How can a small protein grip a surface where greasy side chains lie among charged groups and exposed backbone? Covering nonpolar atoms is generally favorable, but any polar group that loses its water needs a new partner. That is the problem posed by this site on a bacterial FCP1 homology domain-containing protein, where strands, helices and loops bring leucines and aromatic rings close to acids and amides.

The target's sequence is: MNIYLDIDGVILANDIQEAKHSKEFIKYLTDNHNVYWLTTHCKGDAEYTVNFVSRYFDPETIELLKKIKPTNWDTLKTEAIDFDKPFLWFDDQLFDSEKDELDCRNLLDSWIEIDLSKNVDQLKDLIENFPSKSNG

The binder is a 118-residue nanobody, which starts as: QVQLVESGGGLVQPGGSLRLSCVDSRSSTRVLMANWYRQAPGKERELVAALFLPFLENYADSVKGRFTISRDNAKNTVYLQMRDLKPEDTAVYYCNLIFGPSGEESPWGQGTQVTVSS

The two are predicted to dock like this:
């Protein structure tokens, strides 16, 4: 499925530190899904996005981040979403207008709210709770 | 704060159908995942169906194609639609919610008894 991934508050805690479990989370997403940057740090050029965050991650994680596809959007992140395909959007905070765009389509549950201040292990919990290919 | 009440169980003939309900009337907290478990006498509690919202469903092999999990957000209700019931489906059924972003699990309720008997 399509995954839209924010940076700040999701894979960077406190905007300056690699989030706990971020490498495992990024690996899971890029190995299993179509992952897109959906972030103020990506305006159509994923190479600049990876260079921007490279100081915060080890080289192995940076190689995984290079697999993430760019998006281009102007005012609202919802401009870059393909609403005709199944998706999840990992972000710590949406604008009210972005929430309204999802809600009017009955897609608000496609936004997975990240709050690392409430749950420092959230990225690991998400990997573990994601439906697996194996029988549960 | 979270209180779950399972209902909809009962005595049914083999091949019959039941729809179980699980209501959370105390919380509007966003649900990440909904689960149904069952426990037969002398057996361990086992996962039957899981819904990672909004649409990712997973089922135990023994119930795949016969059971369907769903959620009605307006009613804060999770359903388990059971069809083509078999004697081996006899158990107490429990629902469980996982909330995001906290990862908190709901406490176990009393469950609802399903008995499939000819």

None of these binders has been made or tested, and all structures and binding effects are computed. Residues are numbered sequentially along each chain, with no antibody numbering scheme. The nanobody meets the target through its three loops, CDR1, CDR2 and CDR3, and through framework residue N73. Each variant is built on the best design so far and compared with it.

The first edit is L53A, in CDR2, where the binder's leucine only grazes the target's L88, D109 and I112. Is it true or false that this changes predicted binding very little?

Result: False; predicted binding improves, and L53A is carried forward. Alanine grazes the same residues, so no new contact explains the gain. The leucine may be bulk that the loop has to accommodate for little return.

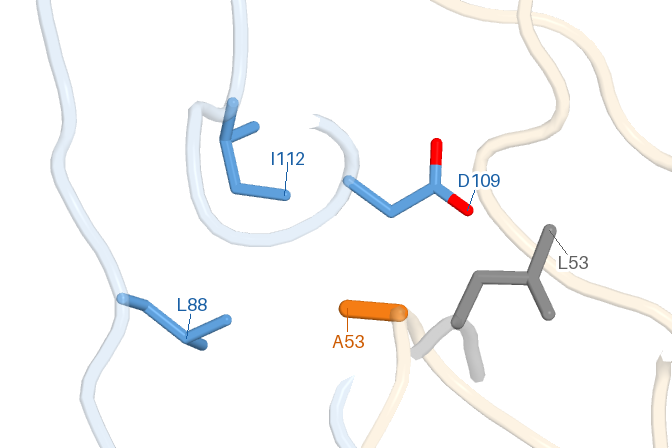
L53A beside the target's L88, D109 and I112, with the old side chain in gray, the new one in orange and target residues in blue. Each close-up shows one of several predicted models, with close polar atoms joined by dashes; the description keeps to bonds found in a majority of the models.

A53I puts a branched side chain in place of that alanine, with its faint contacts to the target's L88, D109 and I112. Does it reduce the binder's predicted affinity?

Result: Yes, it reduces it, and alanine stays. The variant cannot be placed reliably on the target, so there are no contacts to interpret. Isoleucine, which branches right next to the backbone, may be too bulky here.

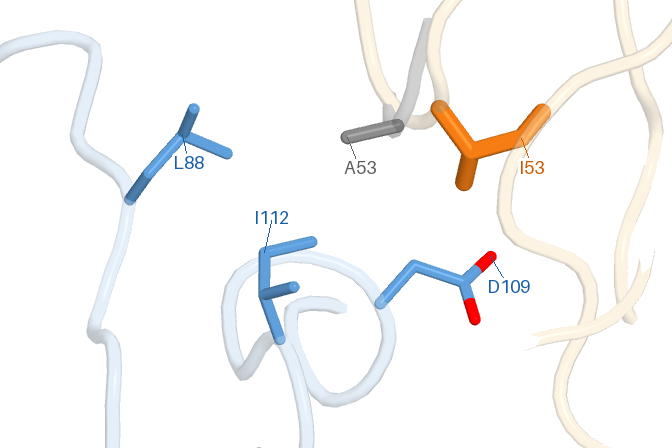
A53I with the target's L88, D109 and I112.

Next door in CDR2, the binder's P54 rests against the target's D109 and S110. Suppose someone swaps in P54G. Would that be an upgrade for binding?

Result: Yes, a large predicted upgrade, and the edit is kept. Glycine only brushes D109, but the binder's F55 gains contact with the target's L88, while its L56 loses the target's F130. Proline's ring restricts the backbone, so removing it plausibly lets the loop settle into a better fit.

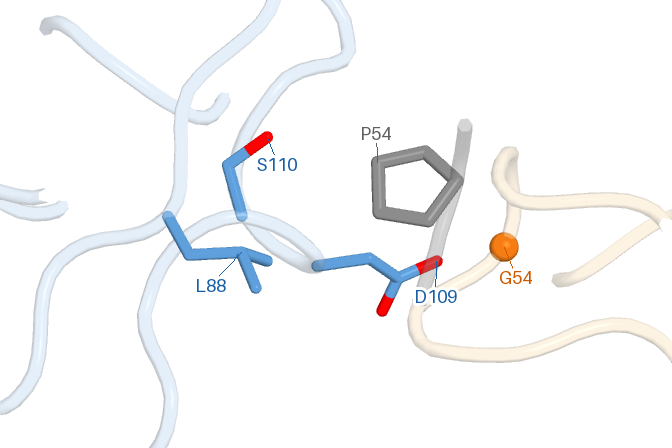
P54G with the target's L88, D109 and S110.

G100Q and G103M arrive together in CDR3. The binder's G100 has no lasting contact with the target, and its G103 only skims the target's N119. What is your verdict on the pair: a help, a hindrance, or neither?

Result: A help to predicted binding, and both edits join L53A and P54G in the best design so far. Q100 hydrogen-bonds to the backbone of the target's E113, and M103 lies against the target's helix at Q122, D125 and L126. The binder's R30 gains a salt bridge with E113, and its P101 shifts a backbone hydrogen bond from the target's N119 to Q122. An amide suits exposed backbone and a flexible methionine can mold itself to a helix, but the credit cannot be divided between them.

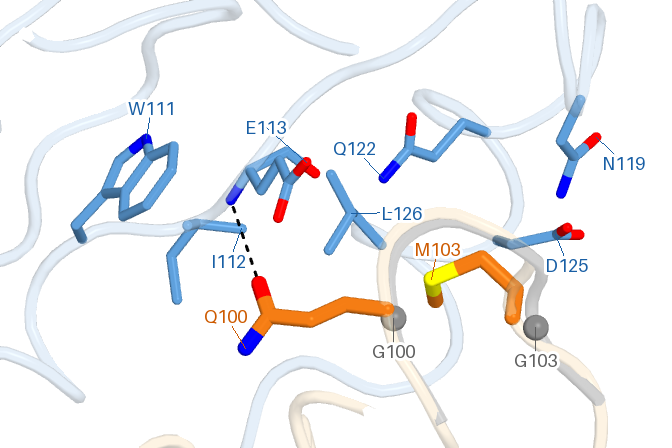
G100Q and G103M with the target's W111, I112, E113, N119, Q122, D125 and L126.

G54A adds a methyl group to the CDR2 glycine that brushes the target's D109. What consequence do you predict for target engagement?

Result: Probably no change in engagement, so glycine stays. Alanine makes fuller contact with D109 to no evident benefit. This suggests that the earlier gain comes from removing proline more than from any freedom peculiar to glycine.

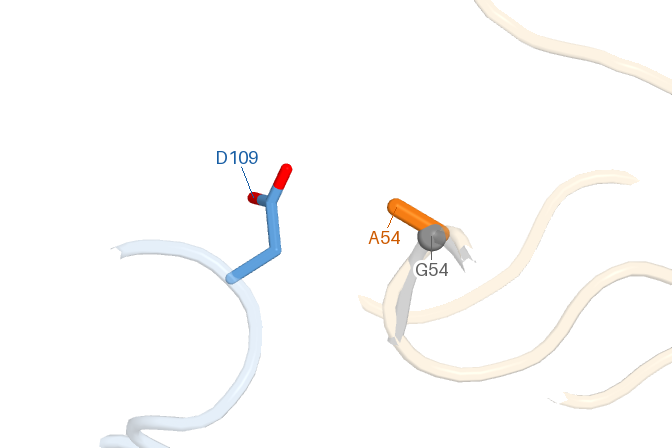
G54A with the target's D109.

A53L returns the original leucine to the altered nanobody, replacing the alanine that lightly contacts the target's L88, D109 and I112. Can this be regarded as beneficial for engagement?

Result: No, it is predicted to be strongly detrimental, and alanine is retained. The leucine presses against the target's I112, as the binder's F52 now does, while the binder's L32 loses its contact there. Leucine seems to crowd out a neighbor. With isoleucine also faring worse than alanine, this position appears to have little room.

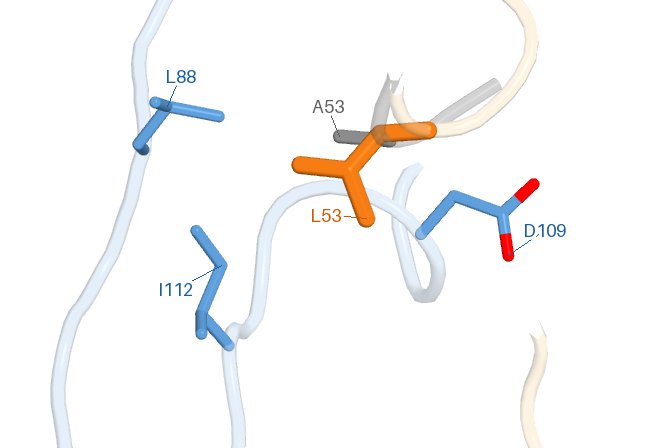
A53L with the target's L88, D109 and I112.

In CDR3, I98R puts a long, charged side chain where the binder's isoleucine just reaches the target's N129. Is it true or false that predicted binding changes very little?

Result: True, and the edit is not kept. Arginine lies against N129 and hydrogen-bonds to it. The new bond may only repay the cost of shedding water and fixing a flexible side chain in place.

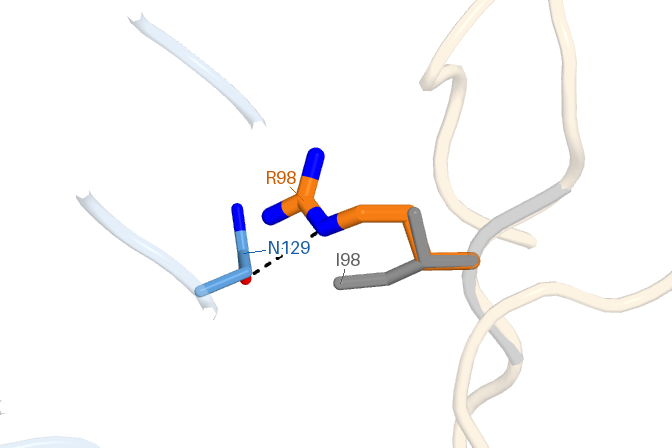
I98R with the target's N129.

In CDR1, the binder's R30 hydrogen-bonds to the backbone of the target's L108 and W111, leans on W111 and forms the salt bridge with E113. Does R30W reduce predicted affinity?

Result: Yes, it reduces it, so arginine stays. Tryptophan lies against W111 and E113, but the hydrogen bonds and salt bridge are gone. A broad ring apparently cannot replace a positively charged group that can satisfy backbone oxygens and an acid at once.

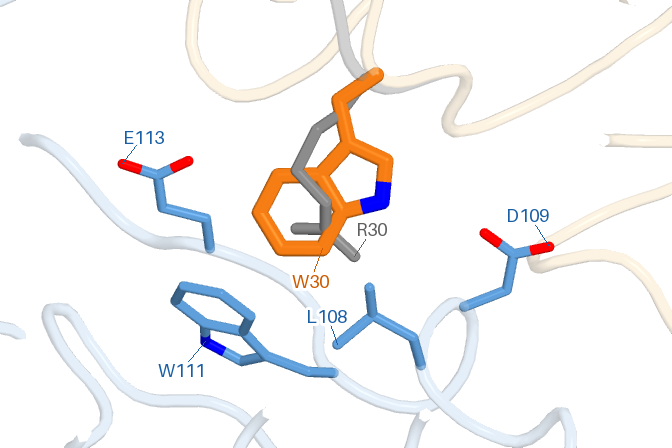
R30W with the target's L108, D109, W111 and E113.

Suppose someone swaps in G54S, putting a hydroxyl group where the binder's glycine has only slight contact with the target's D109. Would that be an upgrade?

Result: No, the prediction is more of a wash, and glycine remains. Serine sits against D109 and hydrogen-bonds to it, perhaps only replacing a bond to water. Glycine, alanine and serine all serve about equally here.

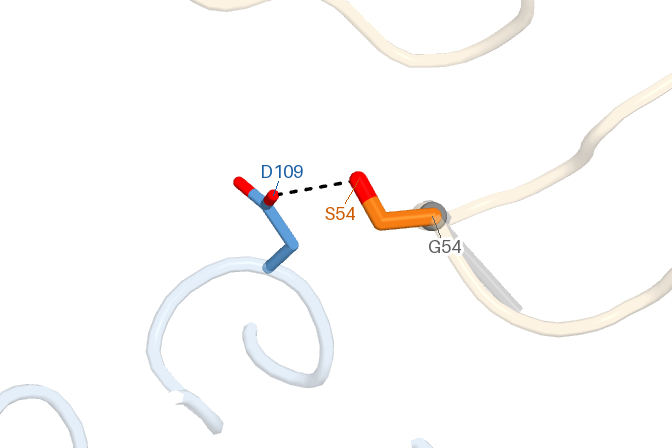
G54S with the target's D109.

F52G removes the CDR2 ring that nestles among the target's L88, N129, F130 and P131. Is that a help, a hindrance, or neither?

Result: A major hindrance to predicted binding, and the edit is dropped. Glycine keeps only a trace of contact with P131. The binder's L32 and A53 now meet P131, and its F55 leaves the target's M1 and L88 for L107. The ring probably both covers a largely nonpolar patch and holds its neighbors in position.

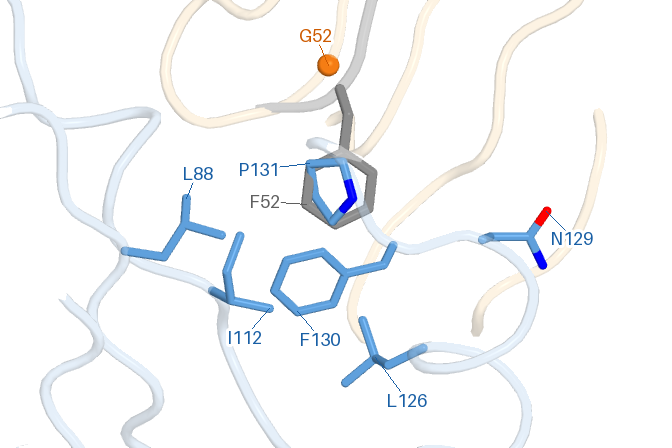
F52G with the target's L88, I112, L126, N129, F130 and P131.

L56I changes the branching of the CDR2 leucine that rests on the target's M1 and P131. What do you expect for target engagement?

Result: Probably no change in engagement, and leucine is kept. Isoleucine touches the same residues, so this spot seems to accept either shape of a medium-sized nonpolar side chain.

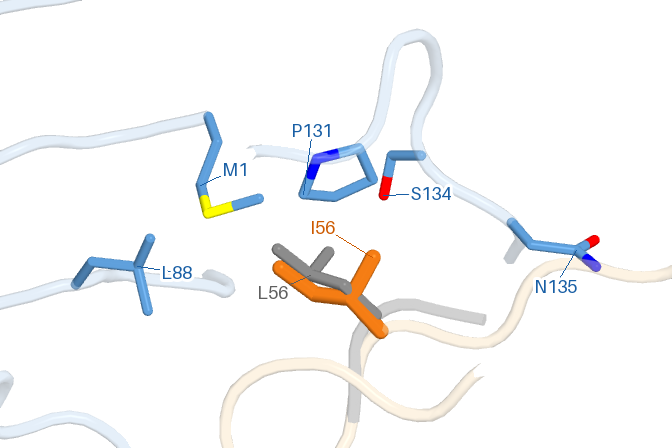
L56I with the target's M1, L88, P131, S134 and N135.

F55D puts a short acid in place of the CDR2 ring that lies against the target's M1 and L88. Can it be regarded as beneficial?

Result: No, it is predicted to be detrimental, and phenylalanine stays. Aspartate makes no persistent contact with the target. Methionine and leucine side chains offer a charge nothing to pair with, so the edit likely gives up nonpolar contact and gains nothing back.

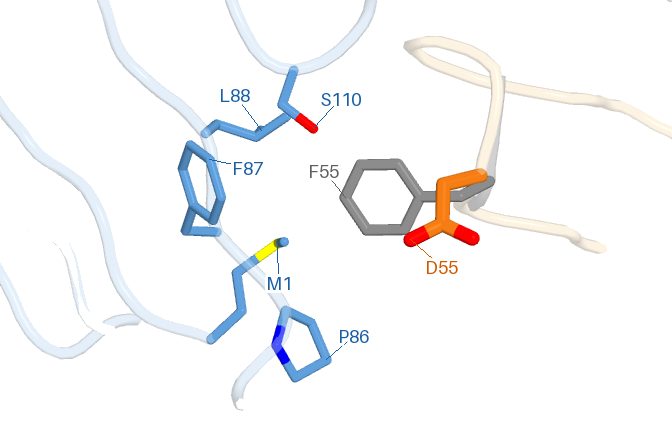
F55D with the target's M1, P86, F87, L88 and S110.

R30I places a compact nonpolar side chain where the binder's arginine engages the target's L108, W111 and E113. Is it true or false that predicted binding changes very little?

Result: False; predicted binding deteriorates, and the edit is discarded. Isoleucine holds no stable contact with the target. It is shorter than arginine and has no side-chain donor or charge, which probably explains the loss.

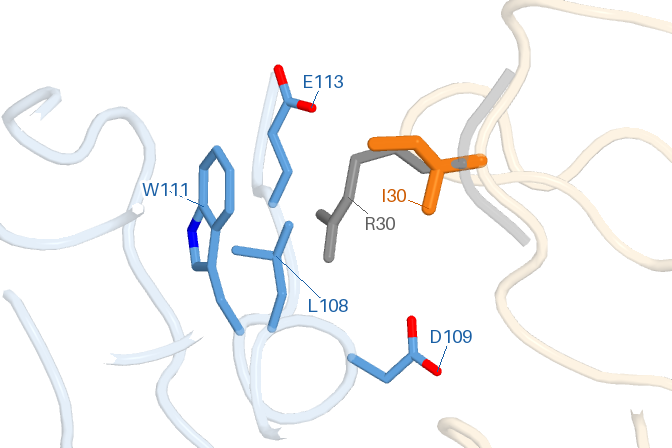
R30I with the target's L108, D109, W111 and E113.

R30L moves the branch point farther out, again replacing the arginine that bonds to the target's L108 and W111 backbone and pairs with E113. Does it reduce predicted affinity?

Result: Yes, it reduces it, and arginine remains. Leucine only grazes E113. Tryptophan, isoleucine and leucine differ in size and shape yet all fare worse, which points to arginine's polar bonds as the missing ingredient.

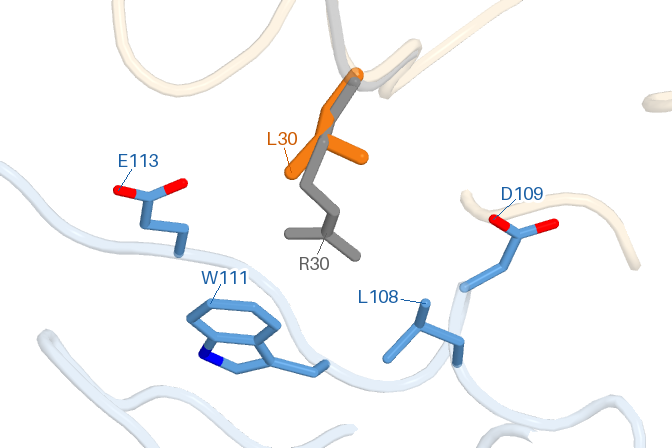
R30L with the target's L108, D109, W111 and E113.

Also in CDR1, the binder's L32 sits against the target's I112 and L126. Suppose someone swaps in L32A. Would that be an upgrade?

Result: No, a predicted downgrade, so leucine is kept. Alanine makes no lasting contact, and the binder's F52 picks up I112 and L126 without making up the loss. This nonpolar patch seems to need the reach of the longer side chain.

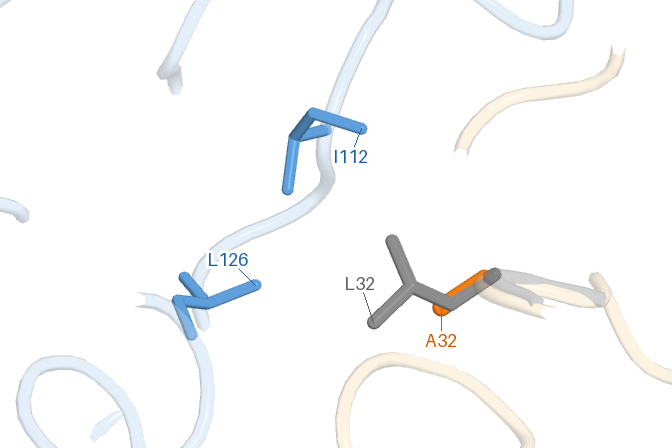
L32A with the target's I112 and L126.

R30I now comes paired with F52Y. The binder's arginine engages the target's L108, W111 and E113, and its phenylalanine contacts L88, N129, F130 and P131. Is the pair a help, a hindrance, or neither?

Result: A major hindrance to predicted binding, and neither edit is kept. Isoleucine only skims E113. Tyrosine retains N129, F130 and P131 but loses L88, and the binder's F55 gains the target's P86. Since R30I alone costs less, the added hydroxyl may fit poorly in this largely nonpolar patch, though F52Y is never tried by itself.

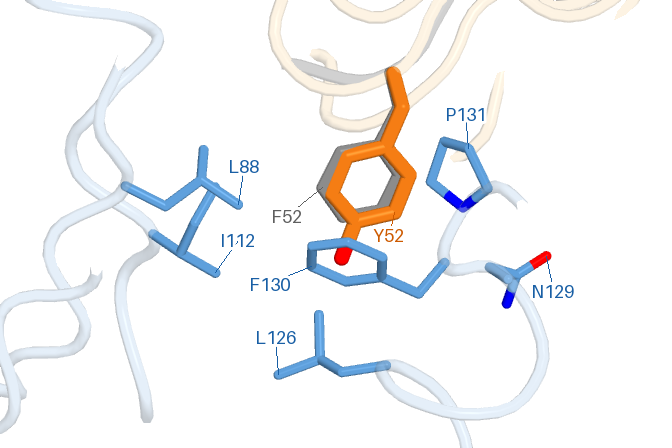
F52Y with the target's L88, I112, L126, N129, F130 and P131.

The best design overall carries L53A, P54G, G100Q and G103M. It is predicted to bind far better than the start, and its interface is modelled with confidence.

Its sequence is: QVQLVESGGGLVQPGGSLRLSCVDSRSSTRVLMANWYRQAPGKERELVAALFAGFLENYADSVKGRFTISRDNAKNTVYLQMRDLKPEDTAVYYCNLIFQPSMEESPWGQGTQVTVSS

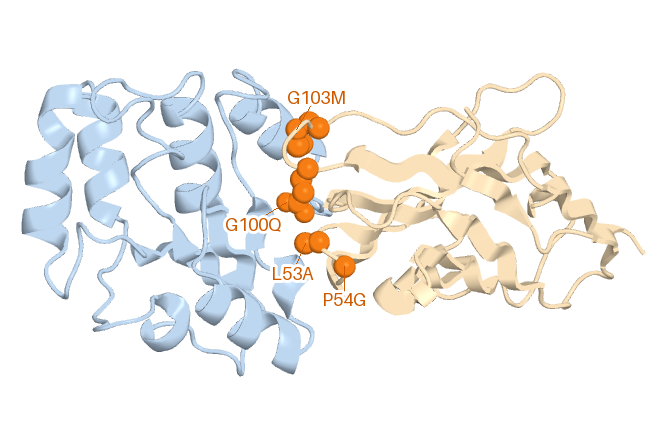
The whole final complex, with the target in pale blue, the binder in pale orange and the side chains that differ from the start as orange spheres.

For this target, the predictions favor a nonpolar center with well-placed polar bonds beside it. The binder's position 52 is best served by phenylalanine against the target's L88, N129, F130 and P131, position 55 by phenylalanine against M1 and L88, and position 32 by leucine against I112 and L126. Leucine or isoleucine will do at 56. Position 30 calls for arginine, which reaches both the target's L108 and W111 backbone and its E113. In CDR3, Q100 and M103 are favored as a pair, meeting the target's E113 backbone and the helix around D125.

The predictions also favor alanine at binder position 53 and glycine, alanine or serine at 54. They argue against bulk at 53, proline at 54, a nonpolar replacement at 30, an acid at 55, and trimming the side chains at 32 or 52. Extra hydrogen bonds from binder positions 54 and 98 bring no predicted gain, so a new contact is not enough to make a better design.